# Mutations in a nanobody modelled against a DUF4268 domain-containing protein

Target, a DUF4268 domain-containing protein from Thermococcus piezophilus: MKTLSINNVFSREEEFSDWLVENIEVLGEKIGIELEDIKREYQIGNYFVDILARDTNSGARVIIENQFGKTNHDHLGKILTYASGANAKIMVWIAEKFSDEHKQALNWLNENTRQDIGFFGLEVKAVRIGSSPYAMDFDVVVMPNQWQKN

Starting nanobody: QVKLEESGGGSVQAGGSLRLSCAASGHALSDYAVGWFRQVPGKEREGVARIIDGIRFTWYADSVRDRFTISQDNAKNTVYLQMNSLKLEDTAIYYCTLSDNLLLRSASDGNVWGQGTQVTVSS

Predicted structure:
């Protein structure tokens, strides 16, 4: 199996965000949520949320924050700020690698917020097996217990 | 051995349309990034569009965005460039290429090239 980081597929994070919006069903299947009403660069006060969506089943707002590279404190802060500003119930953080500390932070949030609040952490890469075409691979590394796929 | 053959070039008036084809033999295009570059005499080849069909990704240079569309037909092992609303500055030789480097940012990333097809836009 050959893997590539997404910065060897997309030259800028905006290209990945655009690709994700056009292929949102891939993300939706991984987290068990049908996503619609997708908005890019949604303004909240002085900030812009990268991707805002809606869960079709509950009507809840979903924010999606993605990044190249390893998780960091700045992106965690953005997710919390944007979640409160957008009154989002579901927060999705996509990175190439999650630190153990950020996995634990999201797990702690899932344990200590209301049951309708959920935090997902996903690791992303491009993969191929042998001579197959590349495909995008999302690995769910954090999910809320009540959001496990059924 | 992989070979690429472009077709569909020609002359058209400004505002017109053309469709370029790039047919591949020897290997499936689905294994590569496939791109169109263009060259005006005295300048380097510049990227126009690229496609990575396996992940459903397309890219366009800002100068052609919303006017050009790249697509891939795996059954025919062919990539197309639909060029609409053509402008005088689109006049160039258009080259098809493929690469293992999925970014395909510059002409040096191309592994295999077609011979090129001339597009001429007149007023």

The site combines helical target residues (Asn7 to Val9, Glu15, Trp19, Asn23, Glu25), strand residues (Leu4, Arg128, Ala135, Met136) and loop residues (Phe10, Ser11, Ser131, Pro133, Tyr134). Numbering is sequential along each chain and follows no antibody scheme. All structures and binding outcomes here are computed, not measured.

In the starting binder's CDR2, Arg50 and Arg56 form salt bridges with target Glu15 and Glu25, respectively, while Ile55 and Phe57 supply nonpolar contact. In CDR3, Leu102 rests against target Leu4 and Tyr134, and Leu103 lies along target Asn8 to Ser11. This design is the first running best, and each variant mutates the running best of the moment.

## Variant 1: Arg105 to Asp

With Arg105 to Asp, predicted binding goes down. In the starting design, this CDR3 arginine has no stable contact with the target, and the variant cannot be placed reliably, so contacts do not explain the loss. Reversing the charge near an acidic residue such as target Glu15 may be unfavorable. The starting design is retained.

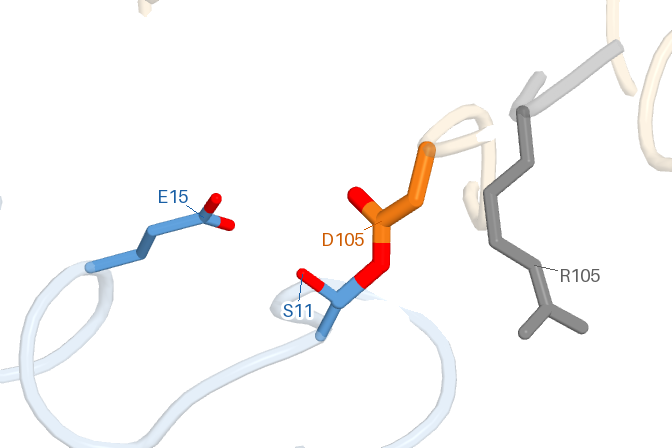
Arg105 to Asp near target Ser11 and Glu15, with the old side chain gray, the new one orange and target residues blue. Only one of the repeated predictions is pictured each time, with dashes for its possible hydrogen bonds; some don't hold up in repeat predictions, and the text doesn't count them.

## Variant 2: Gly54 to Arg and Leu103 to Trp

Together, Gly54 to Arg and Leu103 to Trp produce much weaker predicted binding. Binder Gly54, in CDR2, only grazes target Pro133 and Tyr134, while Leu103 contacts target Asn8, Val9, Phe10 and Ser11. No dependable binding geometry emerges for the variant. Both mutations add bulk and could crowd the interface, but their effects cannot be separated. Neither is kept.

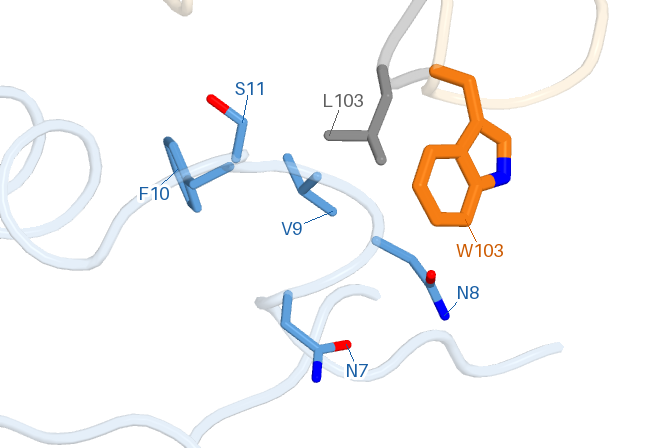
Leu103 to Trp beside target Asn7 to Ser11, with the variant superimposed on the earlier design's pose.

## Variant 3: Leu102 to Ile

Leu102 to Ile is likely a setback for binding. The leucine sits against target Leu4 and Tyr134, whereas the isoleucine variant has no well-defined placement. Isoleucine is equally large and nonpolar but branches closer to the backbone, which suggests that this patch is sensitive to shape. Leu102 stays.

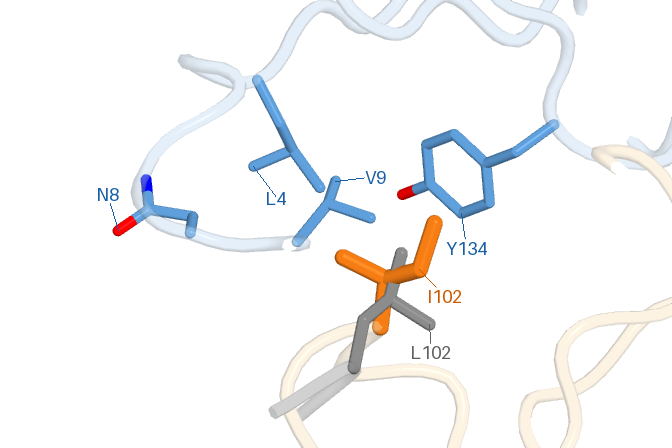
Leu102 to Ile among target Leu4, Asn8, Val9 and Tyr134.

## Variant 4: Ser30 to Asp and Asp31 to Glu

Following Ser30 to Asp and Asp31 to Glu, predicted affinity increases greatly over the running best. The original CDR1 residues only skim the target, Ser30 at Pro133 and Asp31 at Arg128 and Ser131 to Pro133. Now binder Asp30 rests against Pro133, while Glu31 forms a salt bridge with Arg128 and contacts Ser131. Glutamate's extra methylene plausibly brings the carboxylate within reach of the arginine, although this variant cannot apportion credit between the mutations.

Contacts also shift elsewhere. Binder Ile52 and Phe57 gain target Val9, and Ile55 settles against target Trp19. Phe57 leaves target Glu15, and Leu103 loses its close contact with target Asn8 and Val9. This variant becomes the running best.

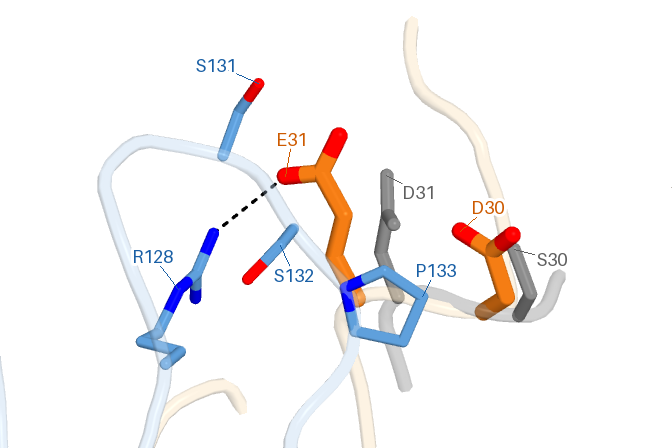
Ser30 to Asp and Asp31 to Glu beside target Arg128, Ser131, Ser132 and Pro133.

## Variant 5: Phe57 to Met

Predicted binding strength for the Phe57 to Met variant is far lower than for the running best. The CDR2 phenylalanine lies against target Val9, Phe10 and Trp19, and with methionine the complex is no longer modelled with confidence. A flexible chain probably substitutes poorly for a flat, rigid ring in this largely aromatic patch. Phe57 is retained.

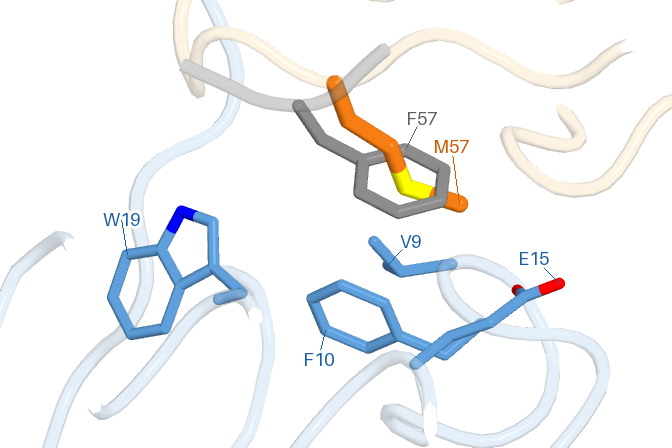
Phe57 to Met near target Val9, Phe10, Glu15 and Trp19.

## Variant 6: Arg105 to Asp, with Asp30 and Glu31 present

In this Arg105 to Asp variant, the binder's modelled hold on the target is much weaker. In the running best, Arg105 hydrogen-bonds to the backbone of target Asn7 and Phe10, makes a further hydrogen bond to Asn7 and leans against Ser11. The variant finds no reliable position. Aspartate is short and cannot donate hydrogen bonds to backbone carbonyls as arginine can, which may explain why the penalty is larger now that Arg105 is engaged. The mutation is discarded.

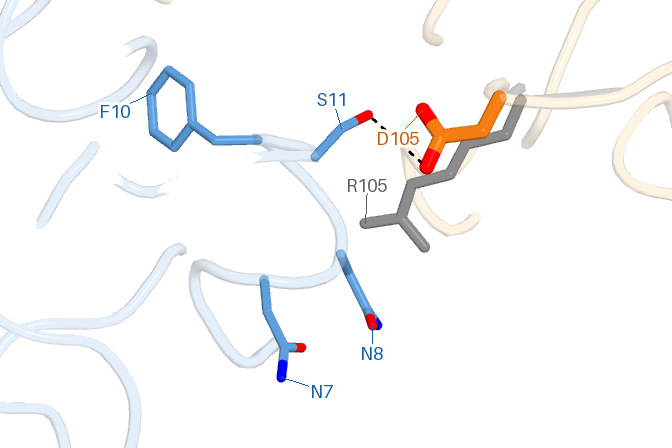
Arg105 to Asp beside target Asn7, Asn8, Phe10 and Ser11.

## Variant 7: Phe57 to Ile

With Phe57 to Ile, predicted binding goes down sharply. The ring's contacts with target Val9, Phe10 and Trp19 give way to an uncertain pose. Since both methionine and isoleucine fall short, hydrophobicity alone seems insufficient, and the ring's breadth or aromatic character probably matters. The running best is unchanged.

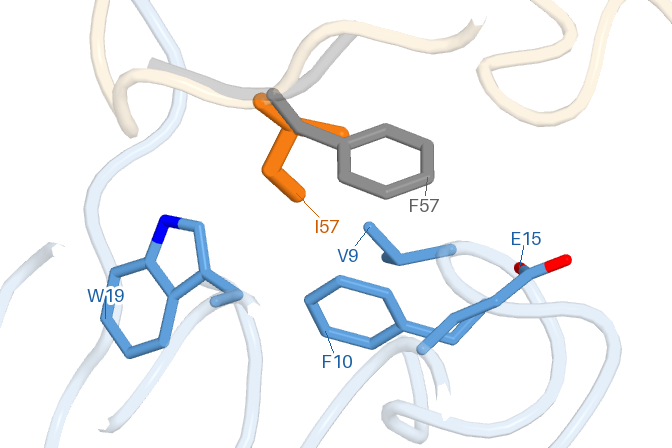
Phe57 to Ile near target Val9, Phe10, Glu15 and Trp19.

## Variant 8: Arg50 to Tyr and Arg105 to Gly

Arg50 to Tyr with Arg105 to Gly produces far weaker computed binding. Binder Arg50, which initially paired with target Glu15, only brushes target Val9 and Ser11 in the running best. Glycine at 105 has no side chain to reach target Asn7, Phe10 or Ser11, and the variant's placement is unresolved. Losing Arg105 is a plausible cause, but the tyrosine may contribute. Both arginines stay.

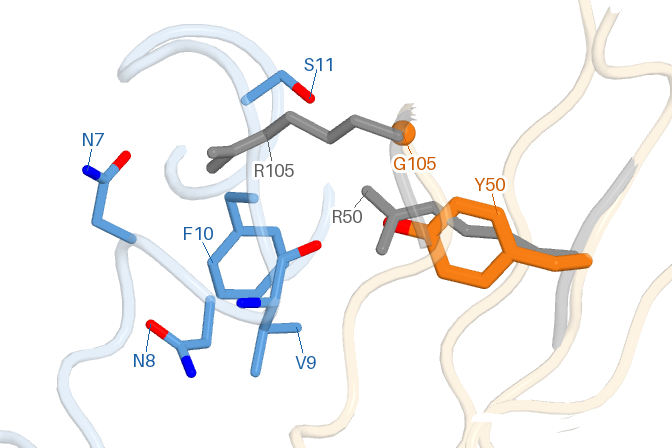
Arg50 to Tyr and Arg105 to Gly near target Asn7 to Ser11, with the variant overlaid on the earlier design's pose.

## Variant 9: Gly54 to Val and Asn101 to Phe

Combining Gly54 to Val with Asn101 to Phe is likely a major setback. Binder Gly54 lightly touches target Pro133 to Ala135, while Asn101, in CDR3, contacts target Leu4 and makes a backbone hydrogen bond with target Asn8. The variant yields no trustworthy arrangement. Valine could restrict the CDR2 backbone, or phenylalanine could be too large for its space. Neither is carried forward.

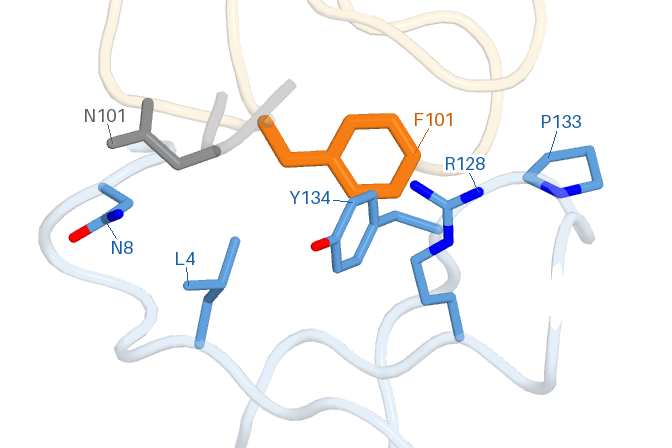
Asn101 to Phe among target Leu4, Asn8, Arg128, Pro133 and Tyr134, with the variant superimposed on the earlier design's pose.

## Variant 10: Asp30 to Ser

After Asp30 to Ser, computed affinity decreases relative to the running best. Either residue contacts target Pro133, but the earlier shifts elsewhere reverse. Binder Ile52 and Phe57 lose target Val9, and Ile55 loses its packing against target Trp19. Phe57 regains target Glu15, and Leu103 returns to target Asn8 and Val9.

Because Glu31 remains, this variant isolates a contribution from Asp30, which appears to influence how the whole binder sits. The local contact does not reveal how. Asp30 is kept.

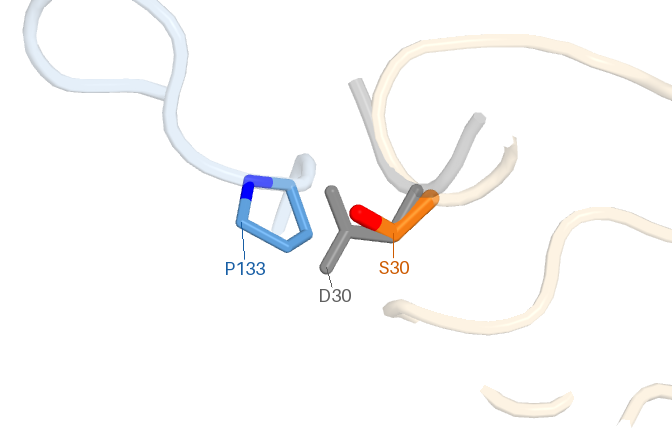
Asp30 to Ser beside target Pro133.

## Variant 11: Leu102 to Arg

Binding strength for the Leu102 to Arg variant is predicted to be far below that of the running best. Leucine's contacts with target Leu4 and Tyr134 are replaced by no credible pose. A long, charged side chain probably suits neither the shape nor the nonpolar character of this patch. The mutation is dropped.

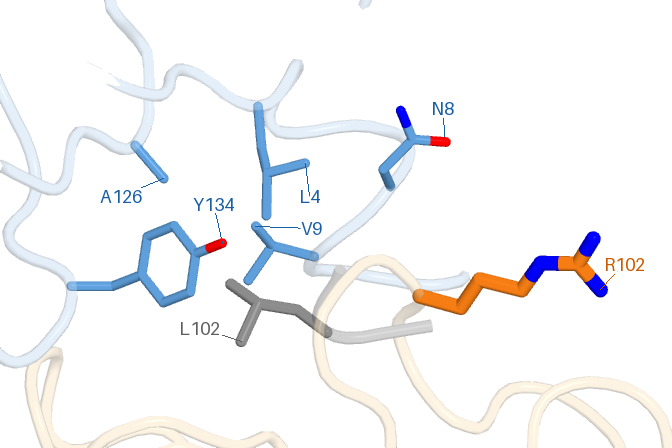
Leu102 to Arg among target Leu4, Asn8, Val9, Ala126 and Tyr134.

## Variant 12: Leu102 to Trp

In the Leu102 to Trp variant, the binder's predicted hold is much weaker. Tryptophan could in principle offer more nonpolar surface to target Leu4 and Tyr134, yet no convincing complex results. Taken with isoleucine and arginine, this suggests a space closely matched to leucine, which remains in place.

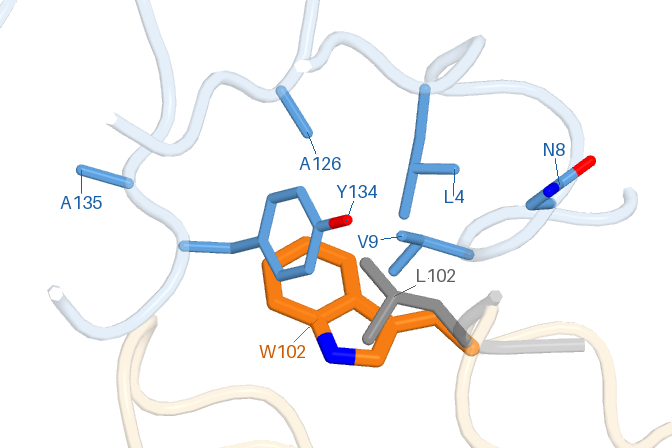
Leu102 to Trp among target Leu4, Asn8, Val9, Ala126, Tyr134 and Ala135.

## Variant 13: Gly54 to Leu and Arg56 to Tyr

With Gly54 to Leu and Arg56 to Tyr, modelled binding goes down steeply. Tyrosine cannot reproduce the salt bridge from binder Arg56 to target Glu25, leucine adds bulk beside target Pro133 to Ala135, and the variant's position is uncertain. Gly54 has changed only alongside other residues, so its own importance remains unproven. Neither mutation is adopted.

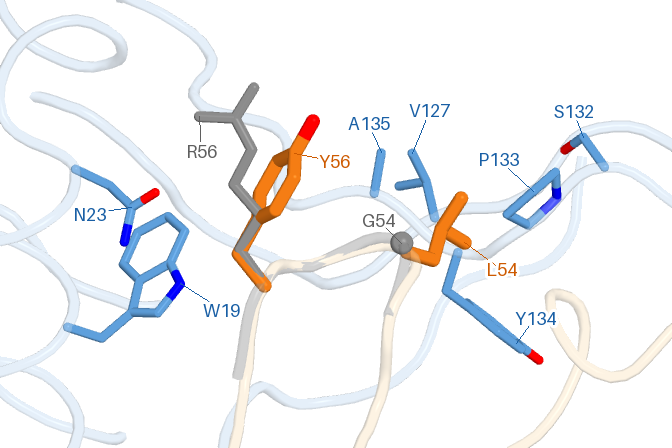
Gly54 to Leu and Arg56 to Tyr near target Trp19, Asn23, Val127 and Ser132 to Ala135, with the variant overlaid on the earlier design's pose.

## Variant 14: Leu102 to Pro and Arg105 to Thr

Leu102 to Pro and Arg105 to Thr together produce much weaker predicted binding. The variant has no reliable orientation on the target. Proline constrains CDR3 and removes the leucine that meets target Leu4 and Tyr134, while threonine is probably too short to replace arginine's hydrogen bonds to target Asn7 and Phe10. Either could account for the loss, and the running best stands.

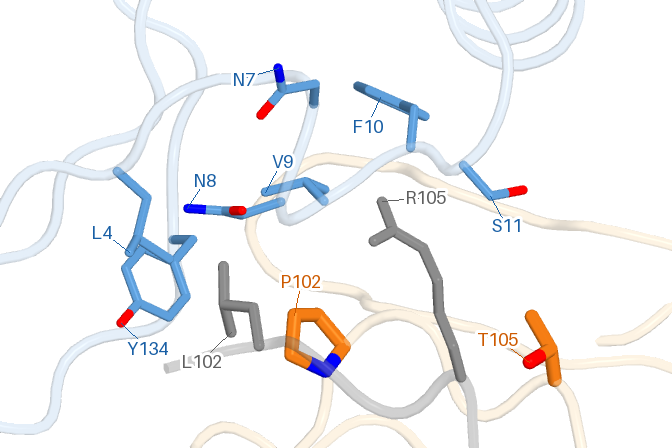
Leu102 to Pro and Arg105 to Thr near target Leu4, Asn7 to Ser11 and Tyr134.

## Variant 15: Leu103 to Lys

Leu103 to Lys is likely a major improvement. In the running best, Leu103 only grazes target Asn8, and lysine does the same, while neighboring binder Leu102 gains contact with target Val9. These changes hardly explain so large an effect. Lysine may tolerate a solvent-exposed position better and let CDR3 settle differently. This variant becomes the running best.

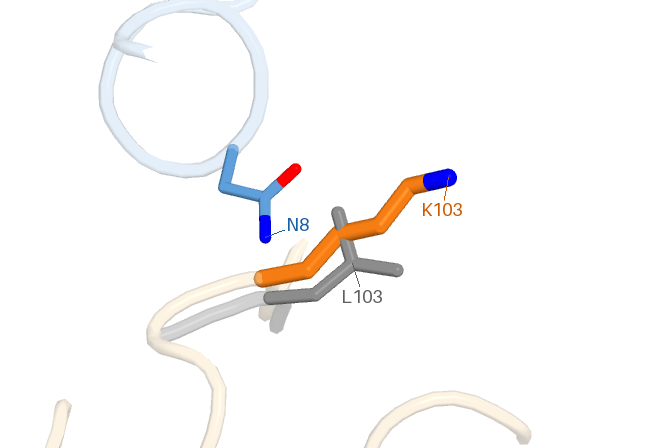
Leu103 to Lys beside target Asn8.

## The final design

The best design overall carries Ser30 to Asp, Asp31 to Glu and Leu103 to Lys. Its interface is modelled with confidence, and it is predicted to bind far better than the starting nanobody.

Final sequence: QVKLEESGGGSVQAGGSLRLSCAASGHALDEYAVGWFRQVPGKEREGVARIIDGIRFTWYADSVRDRFTISQDNAKNTVYLQMNSLKLEDTAIYYCTLSDNLKLRSASDGNVWGQGTQVTVSS

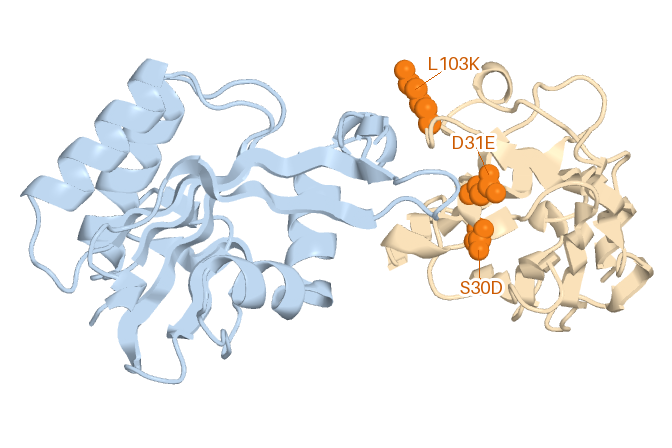
The whole final complex, with the target pale blue, the binder pale orange and side chains that differ from the start shown as orange spheres.

## What this target wants from a binder

The predictions favor a closely fitted nonpolar core: an aromatic ring at binder position 57 against target Val9, Phe10 and Trp19, and leucine at 102 against target Leu4, Val9 and Tyr134. Binder Ile52 (against Val9) and Ile55 (against Trp19 and Tyr134 to Met136) complete this core, although neither is varied here.

Around it, the favored design places binder Glu31 opposite target Arg128, Asp30 against target Pro133, and Arg56 at target Asn23 and Glu25. Binder Arg105 hydrogen-bonds to the backbone of target Asn7 and Phe10, and Asn101 makes a backbone hydrogen bond with target Asn8. At binder position 103, where contact is marginal, lysine is preferred to leucine.

The predictions disfavor replacing Phe57 with a nonaromatic chain, altering the shape or charge of Leu102, putting aspartate at 105 and returning position 30 to serine. Enlarging Gly54 or replacing Arg50, Arg56 or Asn101 also warrants caution, though that evidence comes only from paired mutations.